# Reviewing an antibody Fv against a bacterial MORN repeat protein

The site on this bacterial MORN repeat-containing protein posed a mixed chemical problem. Its loops set acidic side chains beside aromatic and aliphatic ones, so a binder had to cover greasy surface without stranding nearby charges. All structures and outcomes here were computed, and none was measured.

Target sequence: MDWLWTWSGTYFGYREGDNLWTYDGRHVGRFTGTDVFACDGAYLGELIGDNRLITDRAKLGWRQDGFTPFETRIVYACCADYIGYEMDAGYEDFPAPKALTAKHNRERAARRYRTREQADAAVF

Starting Fv: VH: EVQLQQSGTVLARPGASVKMSCKASGYTFSYSRIHWVKQRPGQGLEWIGTIILSGDSISYNQKFKGKAKLTAVTSASTAYMEVSSLTNEDSAVYYCTRYLIKGGELKDYWGQGTSVTVSS VL: DVLMTQTPLSLPVSLGDQASISCRSSQSLLHSPNETALEWYLQKPGQSPKLLIYKASTRASGVPDRFSGSGSGTDFTLKISRVEAEDLGVYYCFQHPYGWTFGGGTKLEIK

Structure prediction before any mutation:
Amino acid sequence: MDWLWTWSGTYFGYREGDNLWTYDGRHVGRFTGTDVFACDGAYLGELIGDNRLITDRAKLGWRQDGFTPFETRIVYACCADYIGYEMDAGYEDFPAPKALTAKHNRERAARRYRTREQADAAVF
Amino acid sequence: EVQLQQSGTVLARPGASVKMSCKASGYTFSYSRIHWVKQRPGQGLEWIGTIILSGDSISYNQKFKGKAKLTAVTSASTAYMEVSSLTNEDSAVYYCTRYLIKGGELKDYWGQGTSVTVSS
Amino acid sequence: DVLMTQTPLSLPVSLGDQASISCRSSQSLLHSPNETALEWYLQKPGQSPKLLIYKASTRASGVPDRFSGSGSGTDFTLKISRVEAEDLGVYYCFQHPYGWTFGGGTKLEIK
């Protein structure tokens, strides 16, 4: 069980095997390598280093096959927020656990897909 | 250069409230974590809470829930802390601080402190 | 809550002496692989605190190499190999991943 923070330092939850869990016990994503995909298959972000989650805006619109989330677990009250990193160009922070709902994931994926389409269209 | 500029000294009566400010300059405020720390005269440091603006996240030391209220105005690059129902125990210097990893190094930035004195 | 206990509360020294400050936590601060969440801060008279050491033993930028941090688990030590006048003030240990707590402080002062 590996505890995880967002790039800005918000305590997120943990990784167990290839599964991403929130601090409040929700199964919200799966890892493929370092990339993380939501249950509907939308790209959420990626793991950098040992324990930081970030979203690469260039990967908005990436998709995989979805999955059925496991049942909600017992809450773990492990950790507080940690030190944040300066945000790099081309990136945004990983979604906070409270923001991860089925509706939010669909809206976020739709926004990211259009952004990638717009970025691809601006080829020089 | 990053700077945190805090509001000036406050003299207050018991039972009142005080709202102090911490203005950040030299970087984009929306991803900043601003921490608030209390220090009574001749005493040690005590964490009050932390606010991050990009996700509307606020964390409090349980001791200060209901006593302190953290807010921020991102467009003004300013974090605020309100301390309510003032008693002599609230007489202290209140610091805001920010620290983050930049270029592989931990960098810390502190405001100059806001002195609050509560007297009858 | 994690309790942070510093000793001594006051440490009188002569300039040039070696100084040693102890910090003990009520639980282990090894909270992720190979990372110990302990920091040391110095507050000089009339100034805001400043970070000296993070991850138990890593010096912050600009901190002289006469400062060294050591320890693991629950027992930590800050050492100053040759105390200079600019080192005088109050030293605090600090942990953050388990509810943010500072130690009670250690005042380094001239004999």
């Amino acid at each position: 069980m590996d505890w995880l923070w967002t790039w800005s330092g918000t305590y997120f939850g943990y990784r167990e095997g290839d599964n991403l869990w929130t601090y409040d016990g929700r199964h919200v994503g799966r890892f493929t390598g370092t990339d993380v995909f939501a249950c509907d298959g939308a790209y959420l972000g990626e793991l950098i280093g040992d324990n930081r989650l970030i979203t690469d805006r260039a990967k908005l619109g990436w998709r995989q096959d979805g999955f059925t989330p496991f049942e909600t677990r017992i809450v773990y009250a492990c950790c507080a927020d940690y030190i944040g990193y300066e945000m790099d160009a081309g990136y945004e922070d990983f979604p906070a656990p409270k923001a991860l709902t089925a509706k939010h994931n669909r809206e976020r994926a739709a926004r990211r897909y259009r952004t990638r389409e717009q970025a691809d269209a601006a080829v020089f | 250069e990053v700077q945190l500029q805090q509001s000036g000294t406050v003299l207050a009566r018991p039972g009142a409230s005080v709202k102090m400010s911490c203005k950040a300059s030299g970087y984009t405020f929306s991803y900043s974590r601003i921490h608030w720390v209390k220090q009574r005269p001749g005493q040690g440091l005590e964490w009050i809470g932390t606010i991050i603006l990009s996700g509307d996240s606020i964390s409090y030391n349980q001791k200060f829930k209901g006593k302190a209220k953290l807010t921020a105005v991102t467009s003004a690059s300013t974090a605020y802390m309100e301390v309510s129902s003032l008693t002599n125990e609230d007489s202290a210097v209140y610091y805001c601080t920010r620290y983050l990893i930049k270029g592989g190094e931990l960098k810390d930035y502190w405001g100059q402190g806001t002195s609050v004195t509560v007297s009858s | 809550d994690v309790l942070m206990t510093q000793t001594p509360l006051s440490l009188p020294v002569s300039l040039g002496d070696q100084a040693s400050i102890s910090c003990r936590s009520s639980q282990s601060l090894l909270h992720s692989p190979n990372e110990t969440a302990l920091e040391w801060y110095l507050q000089k008279p009339g100034q805001s605190p400043k970070l000296l050491i993070y991850k138990a033993s890593t010096r912050a930028s600009g901190v002289p190499d006469r400062f060294s941090g050591s320890g693991s688990g629950t027992d930590f030590t800050l050492k100053i190999s040759r105390v200079e006048a600019e080192d005088l003030g109050v030293y605090y240990c600090f942990q953050h991943p388990y509810g943010w707590t500072f130690g009670g402080g250690t005042k380094l002062e001239i004999k």

The prefixes H: and L: mark the binder's heavy and light chains, each numbered sequentially, and unprefixed residues belong to the target.

In the starting model, H:I101 lay against I83 and Y85 and made backbone hydrogen bonds with G84 and E86. H:R33 formed a salt bridge with D81, and the light chain gathered around Y82. Each step was compared with the parent sequence, the best design up to that point.

## Step 1

Modeling suggested that, with H:I52G + H:L106V + L:P97L, the binder lost much of its affinity. H:I52 had grazed S8 and T10, H:L106 had rested on I83, and the L:P97 backbone had hydrogen-bonded to A80. The variant could not be placed reliably. A shorter reach toward I83 may have contributed, but no swap was isolated.

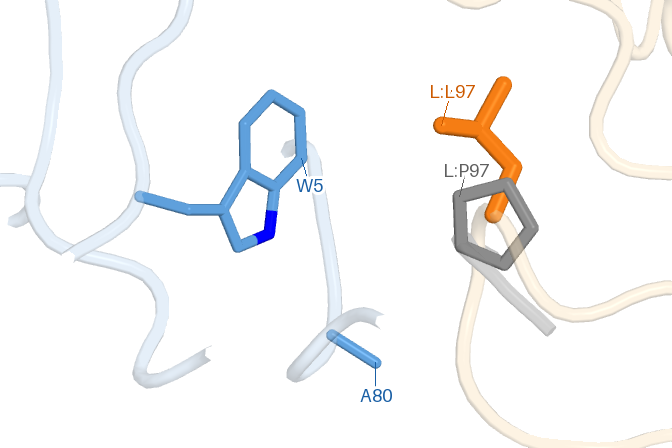
L:P97L near W5 and A80, overlaid on the parent pose, with the old side chain gray, the new one orange and target residues blue. These views use one predicted model apiece and draw its polar contacts as dashes; the text goes by what most predictions agree on, which may be fewer bonds.

## Step 2

H:I101T + H:L106S + L:P97I gave a binder predicted to be far looser than the parent sequence. No dependable pose emerged. Both heavy-chain swaps put small hydroxyl side chains where hydrocarbon had covered I83, plausibly a poor match for that surface, though the change beside A80 could also have mattered.

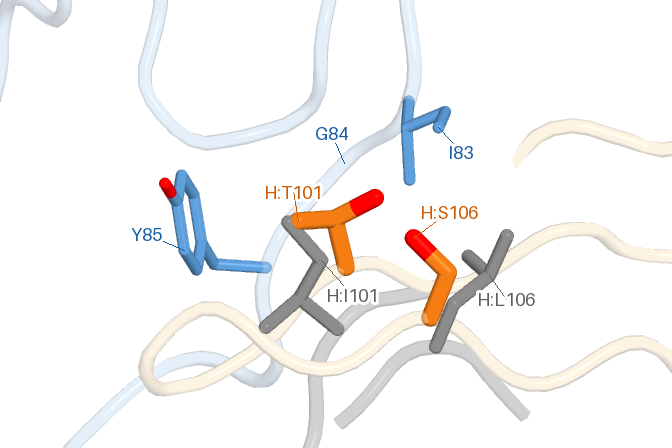
H:I101T and H:L106S near I83, G84 and Y85, overlaid on the parent pose.

## Step 3

Checked in silico, L:H31W + L:H96F looked like a major downgrade. Both histidines had touched Y82, and L:H31 had also met W5. Larger, less polar rings may have fitted badly there, but the model settled on no arrangement that could confirm it.

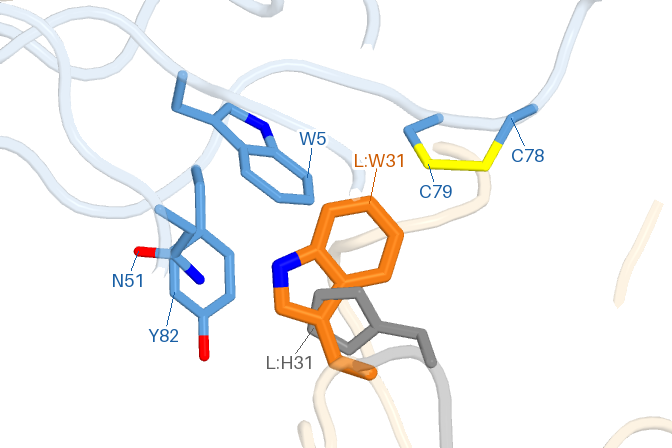
L:H31W near W5, N51 and Y82, overlaid on the parent pose.

## Step 4

Upon L:H31L + L:W100N, the binder was predicted to gain affinity. Leucine kept the contacts with W5 and Y82. L:W100 had made no lasting contact, while asparagine brushed A80 and D81. New hydrogen bonds joined L:S32 to D50 and L:E35 to N51, and L:A37 reached Y82. Shedding bulk perhaps let the light chain seat better. This variant became the parent sequence.

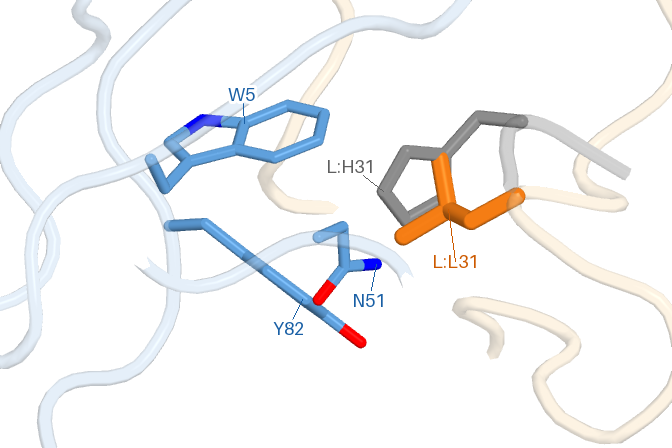
L:H31L beside W5, N51 and Y82, with the old binder overlaid on the new pose.

## Step 5

H:Y99R + L:S32D + L:Y98F produced a looser binder in the models. Arginine only skimmed I83, where tyrosine had packed. Aspartate replaced the hydrogen bond to D50 with a neighboring negative charge, and L:F98 kept C79 but lost C78. Together these losses apparently outweighed a new hydrogen bond from H:Y27 to E86.

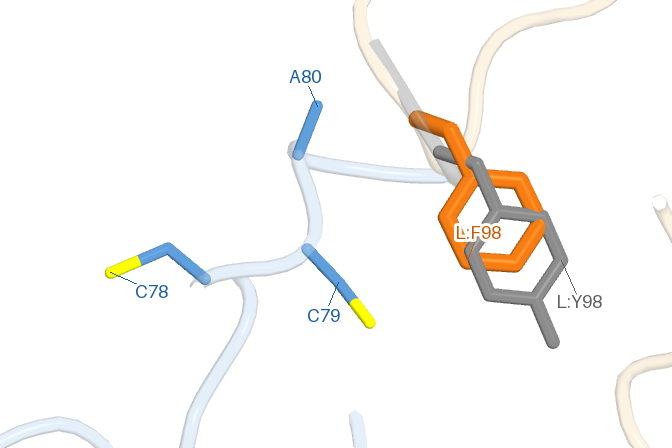
L:Y98F beside C78, C79 and A80.

## Step 6

Computationally, H:Y99D + L:S32D + L:A37S looked like a wash, and the parent sequence was kept. H:D99 hardly reached I83, L:D32 again faced the like charge of D50, and L:S37 stayed on Y82. H:R33 traded its bonds to D81 and T10 for one to the Y82 backbone, while H:I52 gained S8. The contacts did not explain why so many apparent losses cost so little.

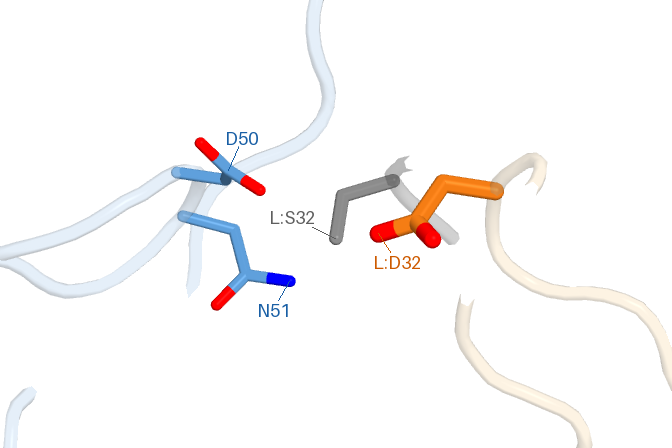
L:S32D beside D50 and N51.

## Step 7

The models indicated that H:Y99M + L:P97Q sharply reduced affinity. H:Y99 had covered I83, while L:P97 had sat against W5 and Y82 and bonded through its backbone to A80. With no trustworthy pose for the variant, the loss could not be assigned to either swap.

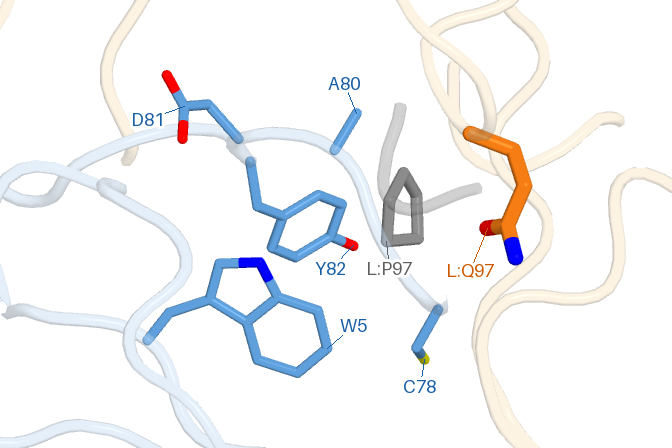
L:P97Q near W5, A80, D81 and Y82.

## Step 8

L:P33R + L:A37M + L:H96F yielded a much looser predicted binder. The pose shifted. L:R33 lost proline's slight contact with D50, L:M37 left Y82 for the edge of N51, and L:F96 exchanged I83 for W5 while keeping Y82. H:I101 lost I83 and its backbone bonds to G84 and E86. Added light-chain bulk may have pulled that pairing apart, and new contacts from H:Y27 and H:R33 did not compensate.

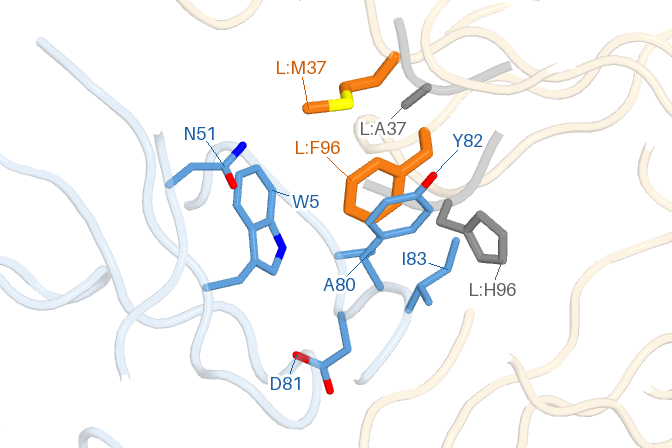
L:H96F and L:A37M near W5, N51, Y82 and I83.

## Step 9

In silico, H:Y99F + L:S32P + L:N100S came out as a downgrade. Phenylalanine still covered I83, but proline, which cannot donate a hydrogen bond, lost D50. L:S100 no longer reached A80 or D81, and the bond from L:E35 to N51 disappeared. The light chain seemed to have given up polar contacts with nothing in return.

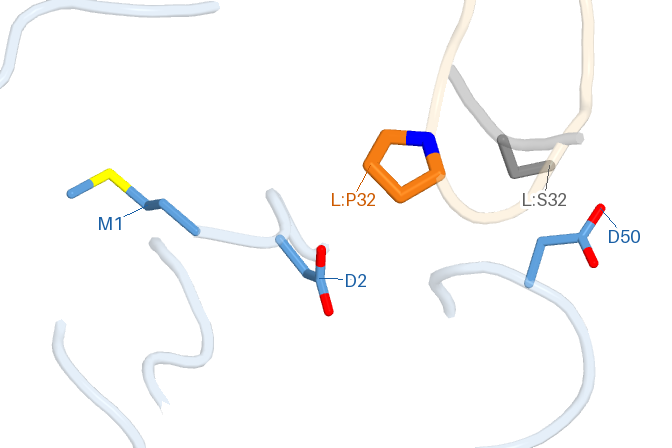
L:S32P near M1, D2 and D50.

## Step 10

Modeling suggested that H:L100Y + H:L106F + L:P97R raised affinity. H:Y100 kept E86 but dropped Y85, and H:F106 took over the contact with I83. L:R97 merely grazed Y82, surrendering proline's packing and its backbone bond to A80. L:L31 also left W5, and the hydrogen bonds to D50 and N51 were lost.

Broader aromatic cover of I83 and E86, or added positive charge near an acidic site, may have helped, but the contacts alone did not account for the gain. All these swaps were carried forward.

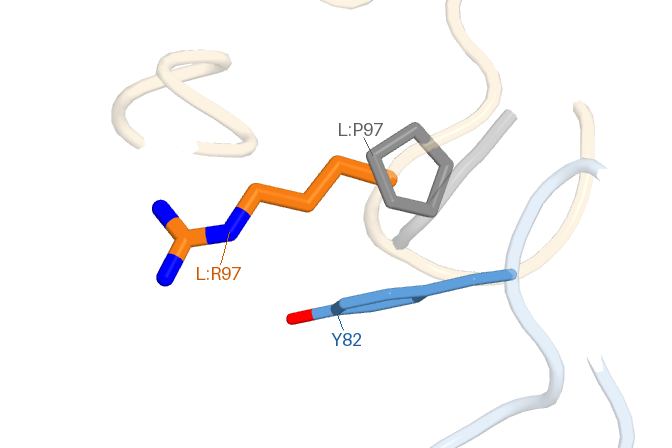
L:P97R beside Y82, with the old binder overlaid on the new pose.

## Step 11

H:Y99L + H:Y100F + H:K102Y was computed to bind far more loosely than the parent sequence. The swaps reshaped the contact with I83, removed a hydroxyl from a residue lying on E86, and eliminated the salt bridge from H:K102 to E86. Leaving that carboxylate without its partner was a plausible cause, although no credible pose was available to show it.

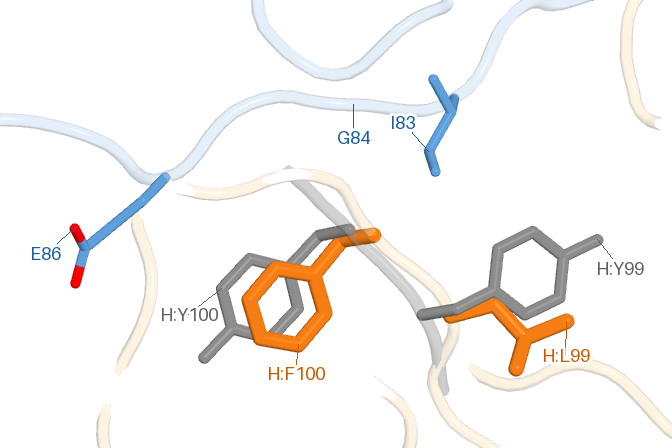
H:Y100F and H:Y99L near I83, G84 and E86, overlaid on the parent pose.

## Step 12

Tested computationally, H:Y99M + L:P33D + L:N100F looked like an upgrade. Methionine maintained the packing on I83, and L:D33 stayed at the fringe of D50. Where asparagine had lost contact, L:F100 lay across D81, Y82 and I83. H:I52 also settled on S8, and H:S57 hydrogen-bonded to T10.

Phenylalanine may have filled a space that tryptophan and the small polar residues had not, though it was never tested alone. Methionine's success here suggested that it had not been solely responsible for the loss in step 7. This variant became the parent sequence.

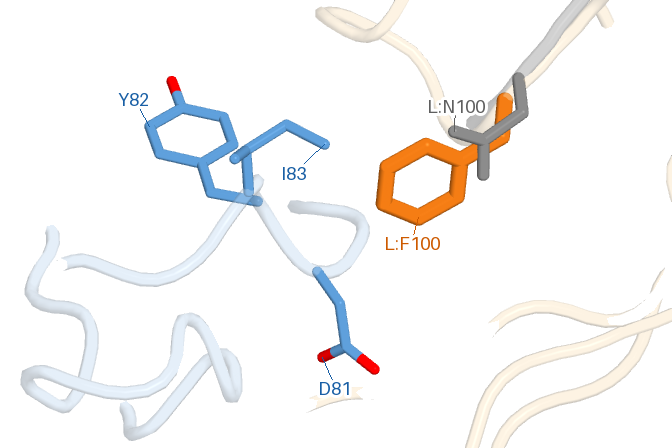
L:N100F beside D81, Y82 and I83.

## Step 13

With H:S59A + H:I101L + L:H96S, predicted affinity fell steeply. Alanine removed the hydroxyl that had bonded to D81, while the other swaps altered side chains resting on I83. The variant had no convincing pose, perhaps because neighboring anchors were disturbed at once.

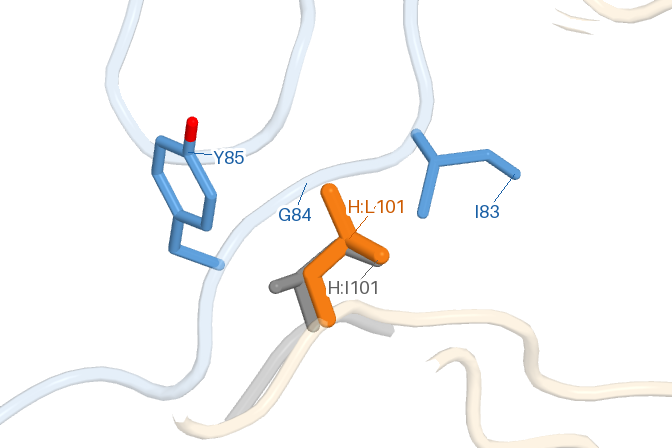
H:I101L near I83, G84 and Y85.

## Step 14

H:F106S + L:S32F + L:D33S made for a looser binder in the prediction. H:S106 no longer reached I83. L:F32 lost serine's hydrogen bond to N51 and only brushed D50, while L:S33 remained as marginal as aspartate had been. Uncovering I83 and dropping the hydrogen bond were the likeliest costs.

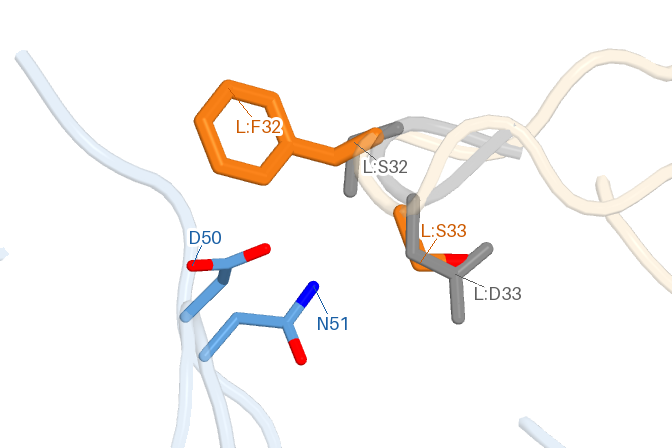
L:S32F and L:D33S beside D50 and N51.

## Step 15

H:R33T + H:K102L + L:F100L looked like a severe downgrade in silico. The Fv moved to a different pose, with H:T33 near D24 and V75, H:L102 on A77 and L:L100 near T72. The salt bridges to D81 and E86 were gone, as were arginine's bonds to S8 and T10 and the ring over Y82 and I83. Together, those interactions had probably held the Fv on its site.

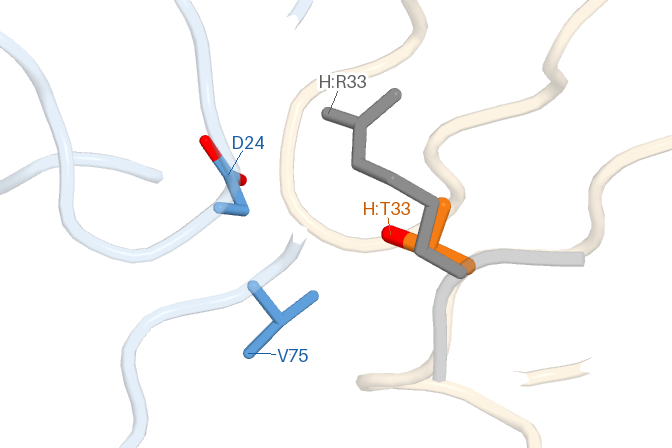
H:R33T near D24 and V75, with the old binder overlaid on the new pose.

## Step 16

Modeling suggested that, upon H:Y31G + H:I101L + L:G99Y, the binder lost a great deal of affinity. Glycine gave up tyrosine's contacts with M87, E92 and D93. H:L101 kept Y85 and the backbone bonds but lost I83, suggesting that isoleucine's branching mattered. L:Y99 pressed on A80, which glycine had only skirted, and may have crowded L:F100, which left D81 and Y82. H:S57 also lost its packing on T10.

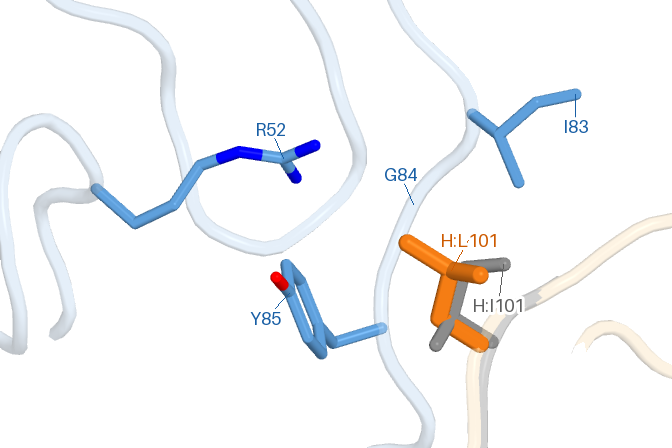
H:I101L beside R52, I83, G84 and Y85.

## Step 17

H:K102N + H:F106L + L:S32T gave a binder expected to be looser than the parent sequence. Asparagine still touched E86 but could not form the salt bridge. Leucine stayed on I83, and threonine lost the hydrogen bond to N51. The missing polar interactions offered the simplest explanation, though the smaller side chain on I83 may have added to the cost.

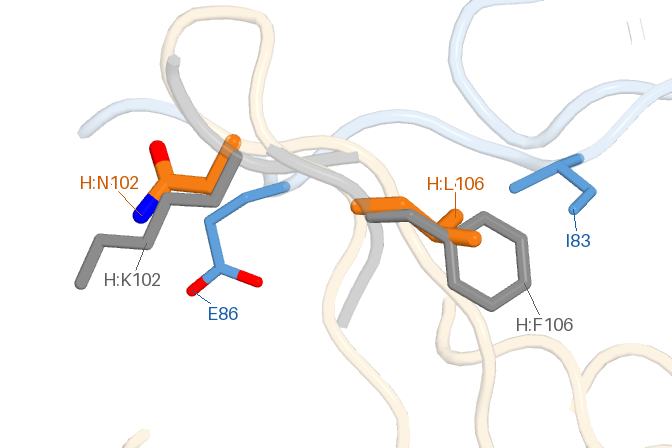
H:K102N and H:F106L beside I83 and E86.

## The resulting design

The best design came from step 12 and was predicted to bind far better than the start, with a confidently modeled interface. It carried H:Y99M + H:L100Y + H:L106F + L:H31L + L:P33D + L:P97R + L:W100F.

Final Fv: VH: EVQLQQSGTVLARPGASVKMSCKASGYTFSYSRIHWVKQRPGQGLEWIGTIILSGDSISYNQKFKGKAKLTAVTSASTAYMEVSSLTNEDSAVYYCTRMYIKGGEFKDYWGQGTSVTVSS VL: DVLMTQTPLSLPVSLGDQASISCRSSQSLLLSDNETALEWYLQKPGQSPKLLIYKASTRASGVPDRFSGSGSGTDFTLKISRVEAEDLGVYYCFQHRYGFTFGGGTKLEIK

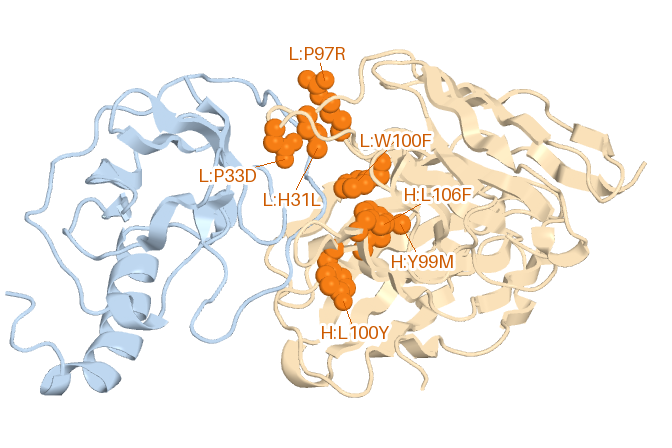
The whole final complex, with the target pale blue, the binder pale orange and side chains that differ from the start as orange spheres.

## What the predictions favored

Because swaps always came in groups, these preferences remained inferences. The predictions favored close, largely nonpolar cover of Y82 and I83, supplied by H:M99, H:I101, H:F106, L:L31, L:H96 and L:F100. Isoleucine at H:101 also paired its backbone with G84 and E86, and every variant replacing it scored far worse.

Around that core, the models favored positive partners for the acids: H:R33 for D81 and H:K102 for E86. Aromatic side chains at H:31 and H:100 covered M87, E92, D93 and E86. Serines at H:57, H:59 and L:32 supplied hydrogen bonds to T10, D81 and N51. H:99 accepted varied chemistry, and the bond from L:97 to A80 was dispensable in at least one combination.

The combinations to avoid were those that put serine at H:106, removed the charge at H:102, replaced the histidine at L:96, or added bulk at L:31, L:37 or L:99.